Shaping a minibinder against a YgjP-like metallopeptidase

The surface this binder covers lies on a YgjP-like metallopeptidase domain-containing protein. It offers a beta strand with backbone available for hydrogen bonding, a neighbouring helix bearing aromatic and polar side chains, and several surrounding lysines. The binder is a 76-residue minibinder built from helices and three strands. All structures and changes in binding described here are predictions from a computational model, not measurements.

Target sequence: MNTEMHIIRLGDIDVDVVQKDIKNLHLSVYPPTGRVHISAPLRMNLETIRIFAISKLGWIKKQQAKLVNQKREAPREYISRESHRFLGKRYLLKIIEHDAPPKVEIKHKTLEMYVRPNTDTPKRHAVLEEWYRQKLKEMLPELIEKLEKKIPVRVAECRVKKMKTKWGTCNVDARRIWVNLELAKKPLHCLEYILVHEMTHLLERHHNSRFVDYMDHFLPQWRSYKDDLNRYPVSHIDWKY

Starting binder: MSELLKEVFEDLKLDKAVRDFDGDIVVEVNFTLKDGTAEAFLATEEELREILEEEGISEEVIEEVIELWKEVIKKQ

In silico complex, binder last:
């Protein structure tokens, strides 16, 4: 990966900067804190990036002000005895300090998180998210292979990403499916539903009667699984960047 | 904004077609998603599609945004 990371201070605002293989600047402001991120081309010097960020300062502050007015749940602390879900089941987090690369293990009803001493909340959050990502990546190939036996399509690629507005997406031309990282917290049949839903878009782009007929055929229980997925909505407080 | 776009975006604005360093036509895009995420960038049609895909936005919504991108070009 050709990436370089920096922090630029603009008064009271810290801007995280990542330089990578892209052509143009991309500025983002994330809930709930209003954290500011810039992706910038590798060839662009930091002074140019700073000038851009300054030019956007008014817009940044406007977006941050909007976030102050939103309703929020209390943030997760990632401490021992805190409840976290995996495949729909509750596990209690147990923090174990060790002087080695971080890891997460399931033992009975416990998620054991091994981290170095003085690992703060953002780093613990990242460790758990990477564990969720790896768990999904382990499950997806077999699930897709099984579903391809029932659904007459081929999935060229399936990727995992934390998404803001959808549980999954399908790029029909690329035959690429994205699944939301948050599905690692839901019962497995919710992941199955989303995969069937996105794979069906390779046959019918729109949510019309043909799409419904396909879903009824490929996954007769899909309405029940959809209801299960919607019963526990994703908290936007979990969208820290 | 159409009803489809209103379901995804709190705010969406495309304007100012210019050429980037490589000579490609880019449009300034600003949006806020319903979760409060806000983004600002310059993009070609293809780059805009990629960015929206990475945000988890459906193909149906992406195609409408791409049409707005094309409208900016026609006005200039």

At the start, the binder's third strand pairs with the target strand, A38 bonding backbone to backbone with target V29, and A40 with target L27. Both alanines rest against target W59, while binder E39, F41 and I51 gather around target H26. Binder D20, D22 and D24 form salt bridges with target K23. Each candidate is made from, and compared with, the best design so far, called the parent.

The first candidate changes A to S at position 38, E to L at position 39 and A to E at position 40, and is expected to reduce affinity. These residues form the paired strand, and the edited binder can no longer be placed reliably. Polar groups may fit poorly where alanines met target W59, and leucine cannot make glutamate's hydrogen bond to target H26, but the effects are not separable.

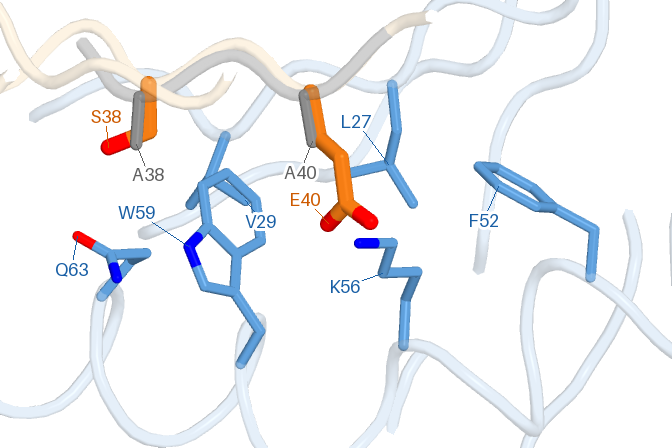
A to S at 38 and A to E at 40 are laid onto the parent's pose near target L27, V29 and W59, with old side chains gray, new ones orange and target residues blue. In every panel, a dashed line is a polar contact in that particular model; some don't hold up in repeat predictions, and the text doesn't count them.

Next come D to N at position 20, D to H at position 24 and E to A at position 55, with little change in predicted affinity. Positions 20 and 24 give up their salt bridges to target K23, and position 55, in the second helix, trades its bridge to target K164 for a backbone hydrogen bond to target T165. These charge pairs seem dispensable, although new contacts, such as binder E47 with target N24, may compensate.

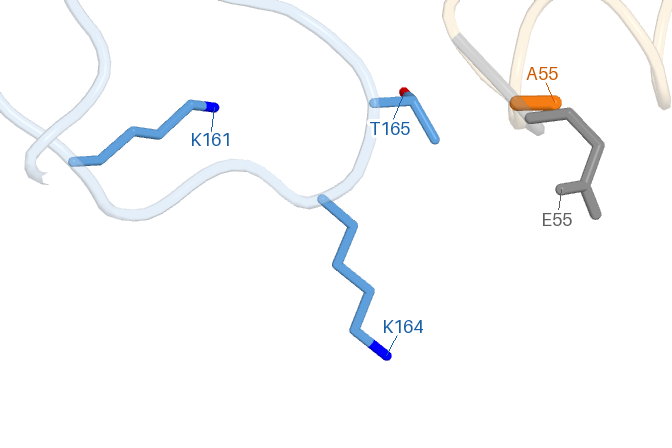
E to A at 55 is shown with target K161, K164 and T165.

Changing N to E at position 30 and E to D at position 60 is expected to enhance affinity. On the second strand, N30 only grazed target K56 and W59. The longer, negatively charged glutamate forms a salt bridge with the lysine and both packs against and hydrogen bonds to the tryptophan. Binder D60 has no lasting contact, so position 30 is the likelier contributor. This candidate becomes the parent.

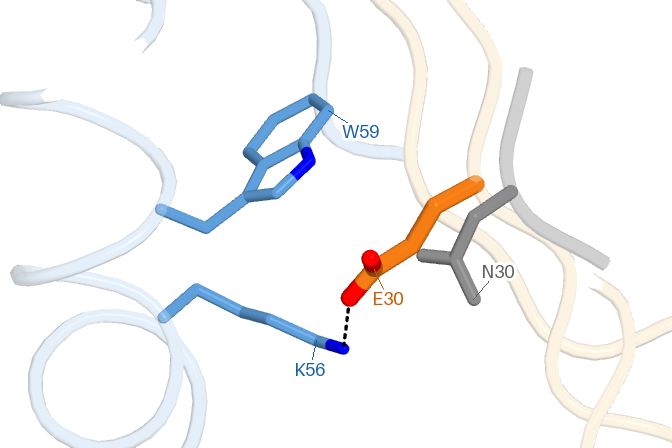
N to E at 30 is shown beside target K56 and W59.

With A to M at position 38, E to I at position 55 and I to L at position 57, predicted affinity falls sharply. No dependable binding arrangement emerges. In the parent, A38 tucks against target W59 and Q63, E55 pairs with target K164, and I57 is peripheral. Since losing the charge at 55 was tolerated earlier, methionine crowding the paired strands is a plausible cause.

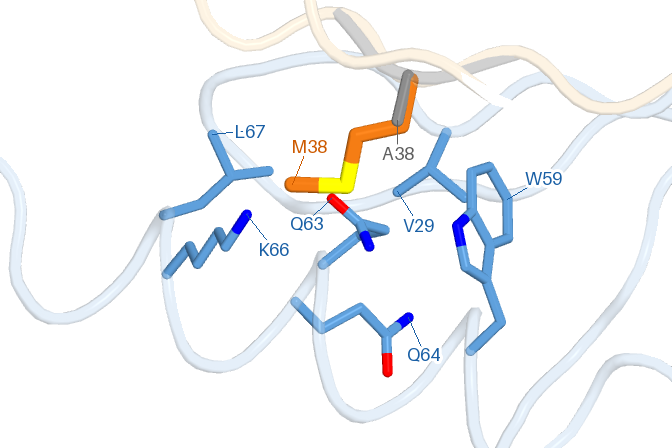
A to M at 38 is laid onto the parent's pose near target V29, W59 and Q63.

A candidate carrying F to W at position 21, A to R at position 40 and S to V at position 58 is expected to reduce affinity. Binder R40 keeps the backbone bond to target L27 but brings a positive charge close to target K56, which probably repels it. The binder shifts, and its E30 loses the bridge to that lysine. Loop positions 21 and 58 also let go of target R43 and K166, respectively.

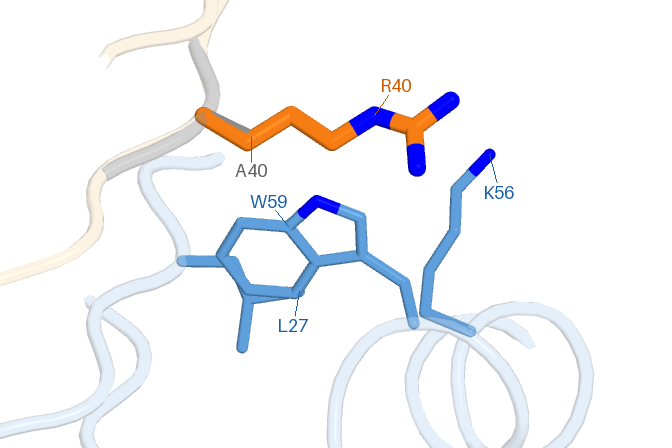
A to R at 40 appears with target L27, K56 and W59, the parent laid onto the new pose.

The combination of D to Y at position 24, D to Q at position 35 and T to A at position 37 is expected to reduce affinity greatly. Tyrosine cannot keep the salt bridge to target K23, and alanine strips down a threonine that lay against target Y30 and hydrogen bonded to target K164. Binder D35 had only marginal contact. With no trustworthy pose, the cause stays uncertain.

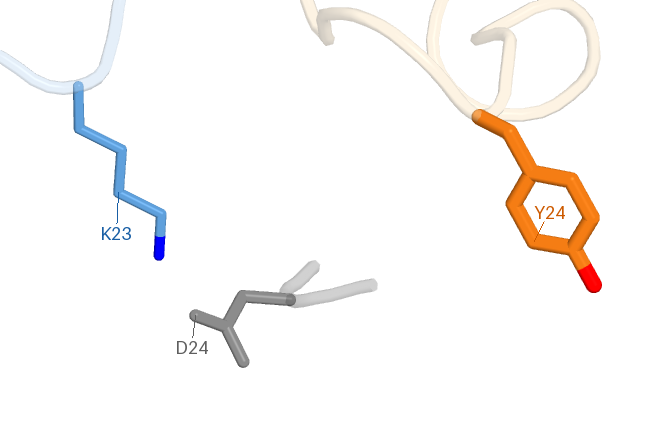
D to Y at 24 is laid onto the parent's pose beside target K23.

Reverting E to N at position 30, along with D to W at position 35 and T to E at position 37, lowers predicted affinity. Binder W35 reaches target Q70, K164 and T165, and binder E37 forms a salt bridge with target K164. Binder N30, however, manages just a hydrogen bond to target K56 and leaves target W59. This supports, without isolating, a benefit from glutamate at 30.

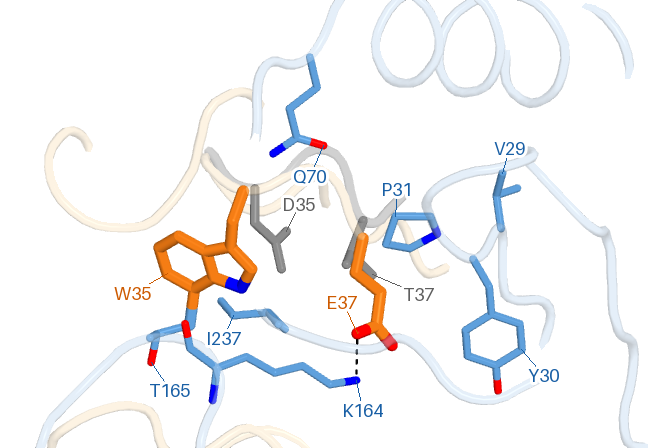
D to W at 35 and T to E at 37 are shown among target Y30, Q70, K164 and T165.

Another candidate has D to W at position 35, F to S at position 41 and I to H at position 51, and a large reduction in affinity is expected. Its placement is unresolved. Binder F41, on the third strand, and I51, on the second helix, both leaned on target H26. Because W35 allowed a defined pose before, replacing these hydrophobic residues with polar ones is the more likely problem.

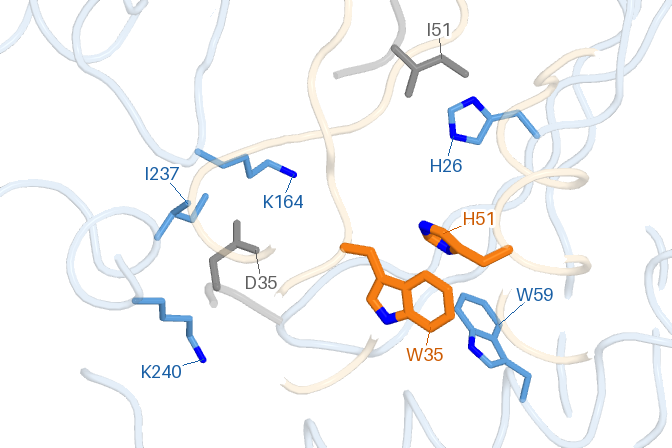
D to W at 35 and I to H at 51 are laid onto the parent's pose with target H26, W59 and K164.

Changing E to G at position 39 and E to S at position 54 leaves predicted affinity about level. Glycine gives up the hydrogen bond and packing with target H26, while the backbone bond at 54 moves from target K161 to Y232. Binder D20 and E47 pick up contacts with target N24. Either these offset the loss, or glutamate at 39 contributes little.

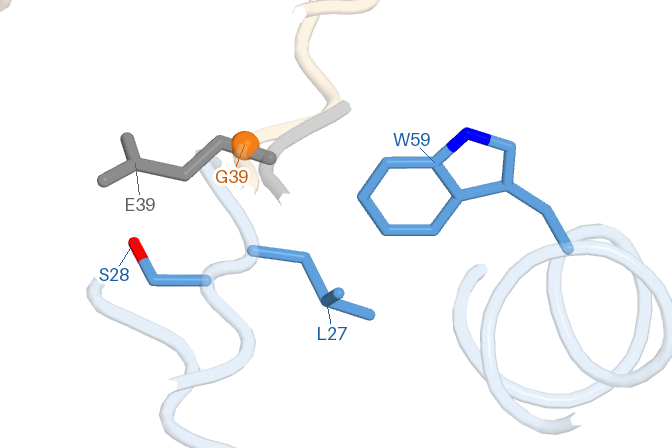
E to G at 39 appears with target L27, S28 and W59, the parent laid onto the new pose.

Together, A to Q at position 38, E to Y at position 39 and L to T at position 42 are expected to reduce affinity severely. All lie on the third strand, and no convincing complex forms. Binder E39 had engaged target H26, whereas L42 only skimmed target N24 and L25. Every replacement of binder A38 has now accompanied an unresolved pose, suggesting little room beside target W59 and Q63, though none was made alone.

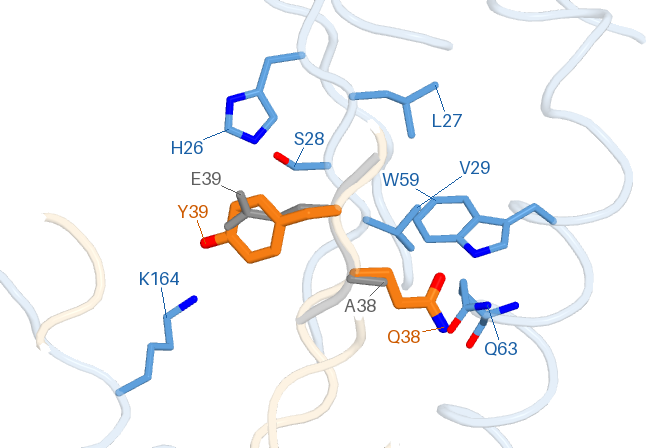
A to Q at 38 and E to Y at 39 are laid onto the parent's pose near target H26, W59 and Q63.

The single edit G to A at position 56 is expected to leave affinity essentially unchanged. This loop residue exchanges a backbone hydrogen bond to target T165 for packing against target M163, and binder D22 loses a salt bridge to target R43. The small hydrophobic gain may balance the losses.

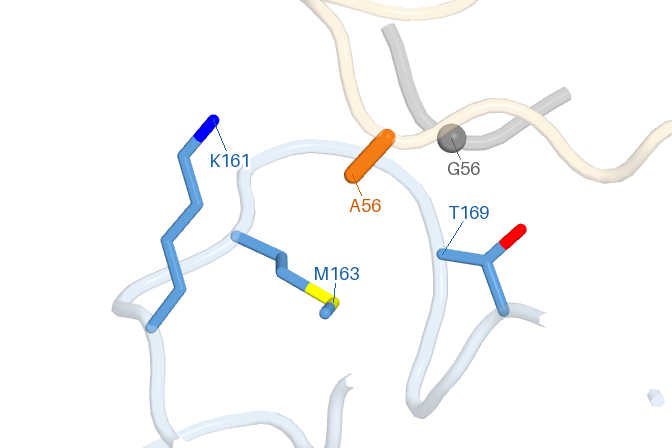
G to A at 56 is shown with target K161, M163 and T169.

For D to S at position 24 with F to Y at position 41, the prediction is a steep drop in affinity. The binder finds no reliable seat. Serine removes the charge that paired with target K23, but histidine did so earlier without evident cost. That points tentatively to position 41, where tyrosine's hydroxyl may be hard to accommodate near target H26.

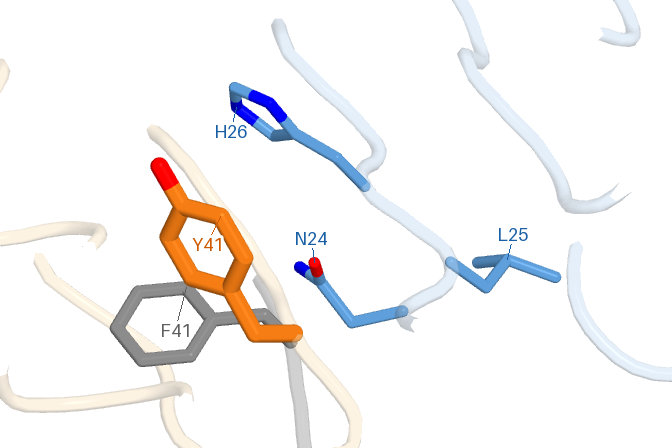
F to Y at 41 is shown with target N24, L25 and H26.

A candidate with F to L at position 31, L to M at position 33 and A to Q at position 40 roughly matches the parent in predicted affinity. Neither second-strand replacement holds a contact. Binder Q40 keeps the strand pairing and the packing against target W59, and hydrogen bonds to target K56, perhaps making up for binder E30's lost bridge to that lysine. Position 40 can evidently accept a longer neutral side chain.

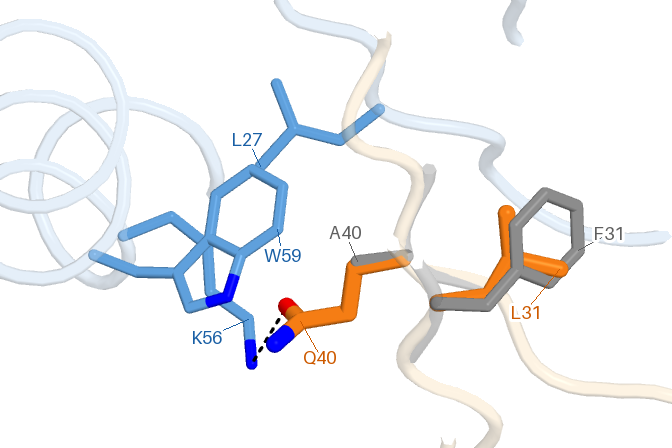
A to Q at 40 and F to L at 31 appear with target L27, K56 and W59, the parent laid onto the new pose.

On its own, E to H at position 39 is expected to enhance affinity. Histidine retains the hydrogen bond and packing with target H26, adds a hydrogen bond to target S28 and lies against target Y30. A ring that can both pack and hydrogen bond seems to suit this aromatic, polar face better than glutamate, which glycine replaced with little effect. The edit passes into the new parent.

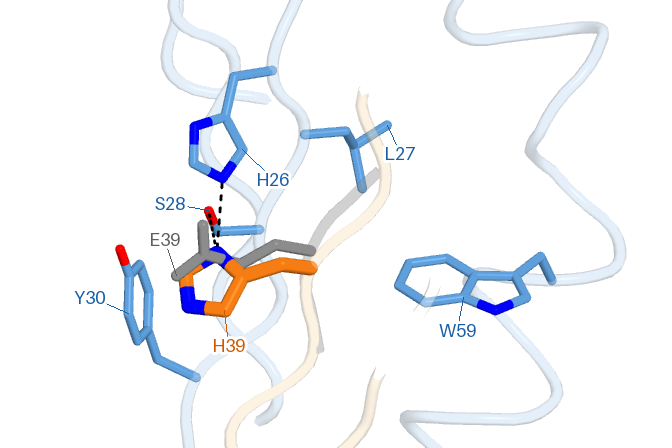
E to H at 39 is shown with target H26, S28 and Y30.

Predicted affinity rises with D to E at position 11, F to W at position 41 and I to T at position 51. On the first strand, the longer E11 bridges to target K62 as well as K66. Binder W41 and T51 both stay against target H26. The pose shifts, and binder H39 now packs against target S28 instead of H26. The extra reach at 11 may help, but no edit is isolated, and all three carry forward.

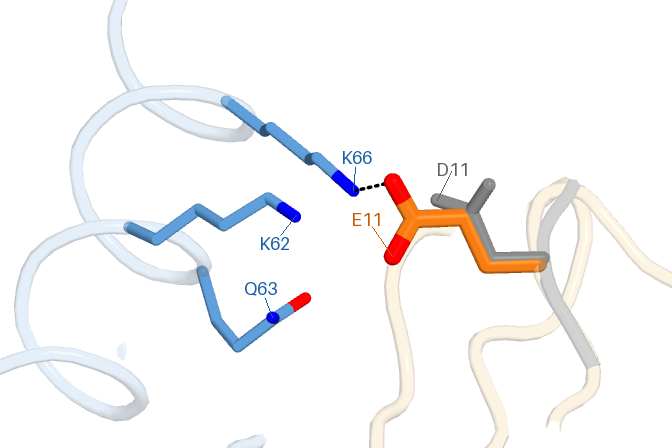
D to E at 11 appears with target K62, Q63 and K66, the parent laid onto the new pose.

Changing E to D at position 3 and E to H at position 47 is expected to reduce affinity. Neither helical position contacts the target steadily before or after the edit. Elsewhere, binder E30 regains packing against target W59, and binder H39 trades packing for a hydrogen bond with target S28. The contacts do not explain this result.

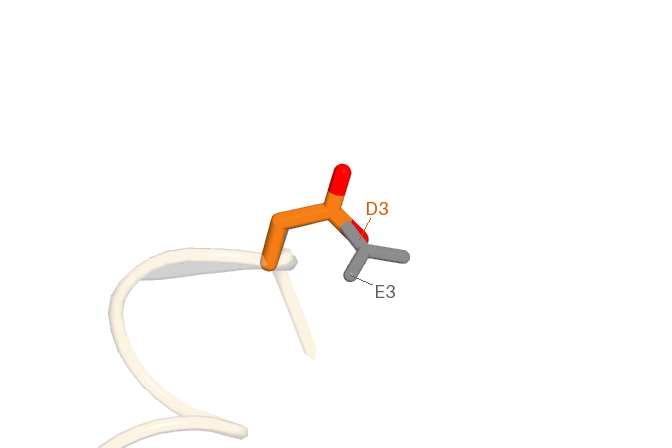
E to D at 3 is shown with the parent laid onto the new pose and no target residue near enough to draw.

A candidate with T to A at position 32, L to P at position 42 and S to P at position 58 is expected to reduce affinity drastically. It has no well-defined pose. Alanine cannot make threonine's hydrogen bond to target Q63, and binder S58 had rested against target K166. Proline restricts the backbone and lacks an amide hydrogen, so it may distort the third strand or the loop.

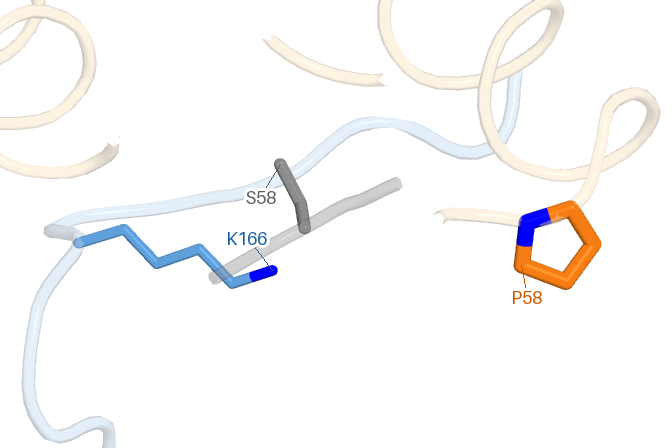
S to P at 58 is laid onto the parent's pose beside target K166.

Combining V to G at position 18, E to M at position 28 and L to F at position 42 is expected to enhance affinity. Binder M28 lies against target K56, where the parent's glutamate had no stable contact. Binder F42 reaches target F52, whereas leucine only brushed target N24 and L25. Position 18 stays out of contact, so added nonpolar packing is the likeliest explanation. These edits are kept.

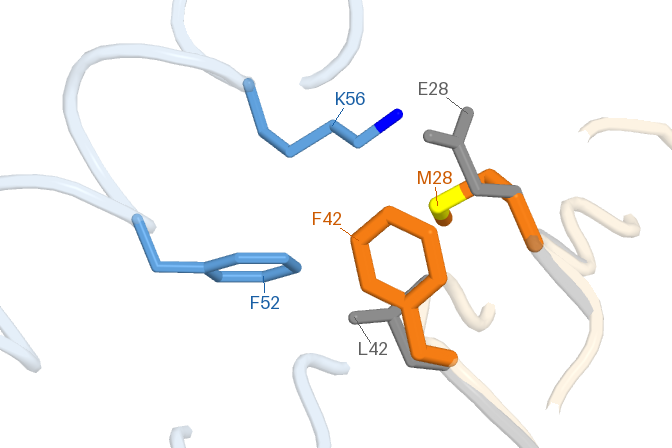
L to F at 42 and E to M at 28 appear with target F52 and K56, the parent laid onto the new pose.

That candidate is the best overall, with a confidently modelled interface and a predicted affinity far above the start. It carries E11, G18, M28, E30, H39, W41, F42, T51 and D60.

Final binder: MSELLKEVFEELKLDKAGRDFDGDIVVMVEFTLKDGTAHAWFATEEELRETLEEEGISEDVIEEVIELWKEVIKKQ

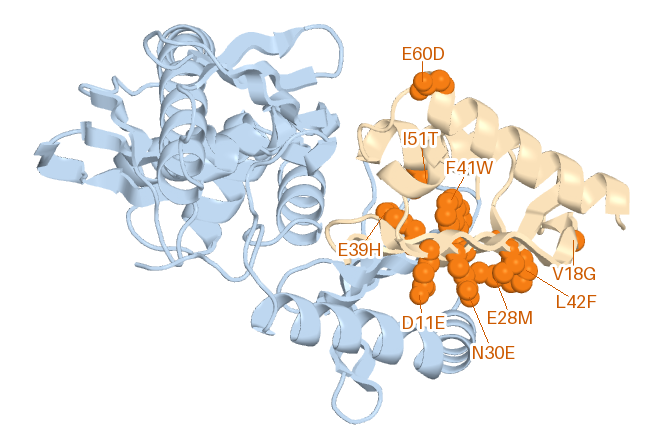
The final complex shows the target in pale blue and the binder in pale orange, with side chains that differ from the start as orange spheres.

For this target, the predictions favor a binder strand that pairs with target L27 and V29 through positions 40 and 38. They favor alanine at 38, alanine or a neutral residue such as glutamine at 40, and histidine at 39, the only gain traced to a single edit. Aromatic side chains suit the next positions: phenylalanine or tryptophan at 41 against target H26, and phenylalanine at 42 against target F52. Along the target helix, they favor binder glutamates at 30 and 11 reaching target K56, K62 and K66, with methionine at 28 adding packing.

The warnings are less certain because they come from combined edits. The predictions argue against larger residues at 38, either charge at 40, serine or tyrosine at 41, and threonine or proline at 42.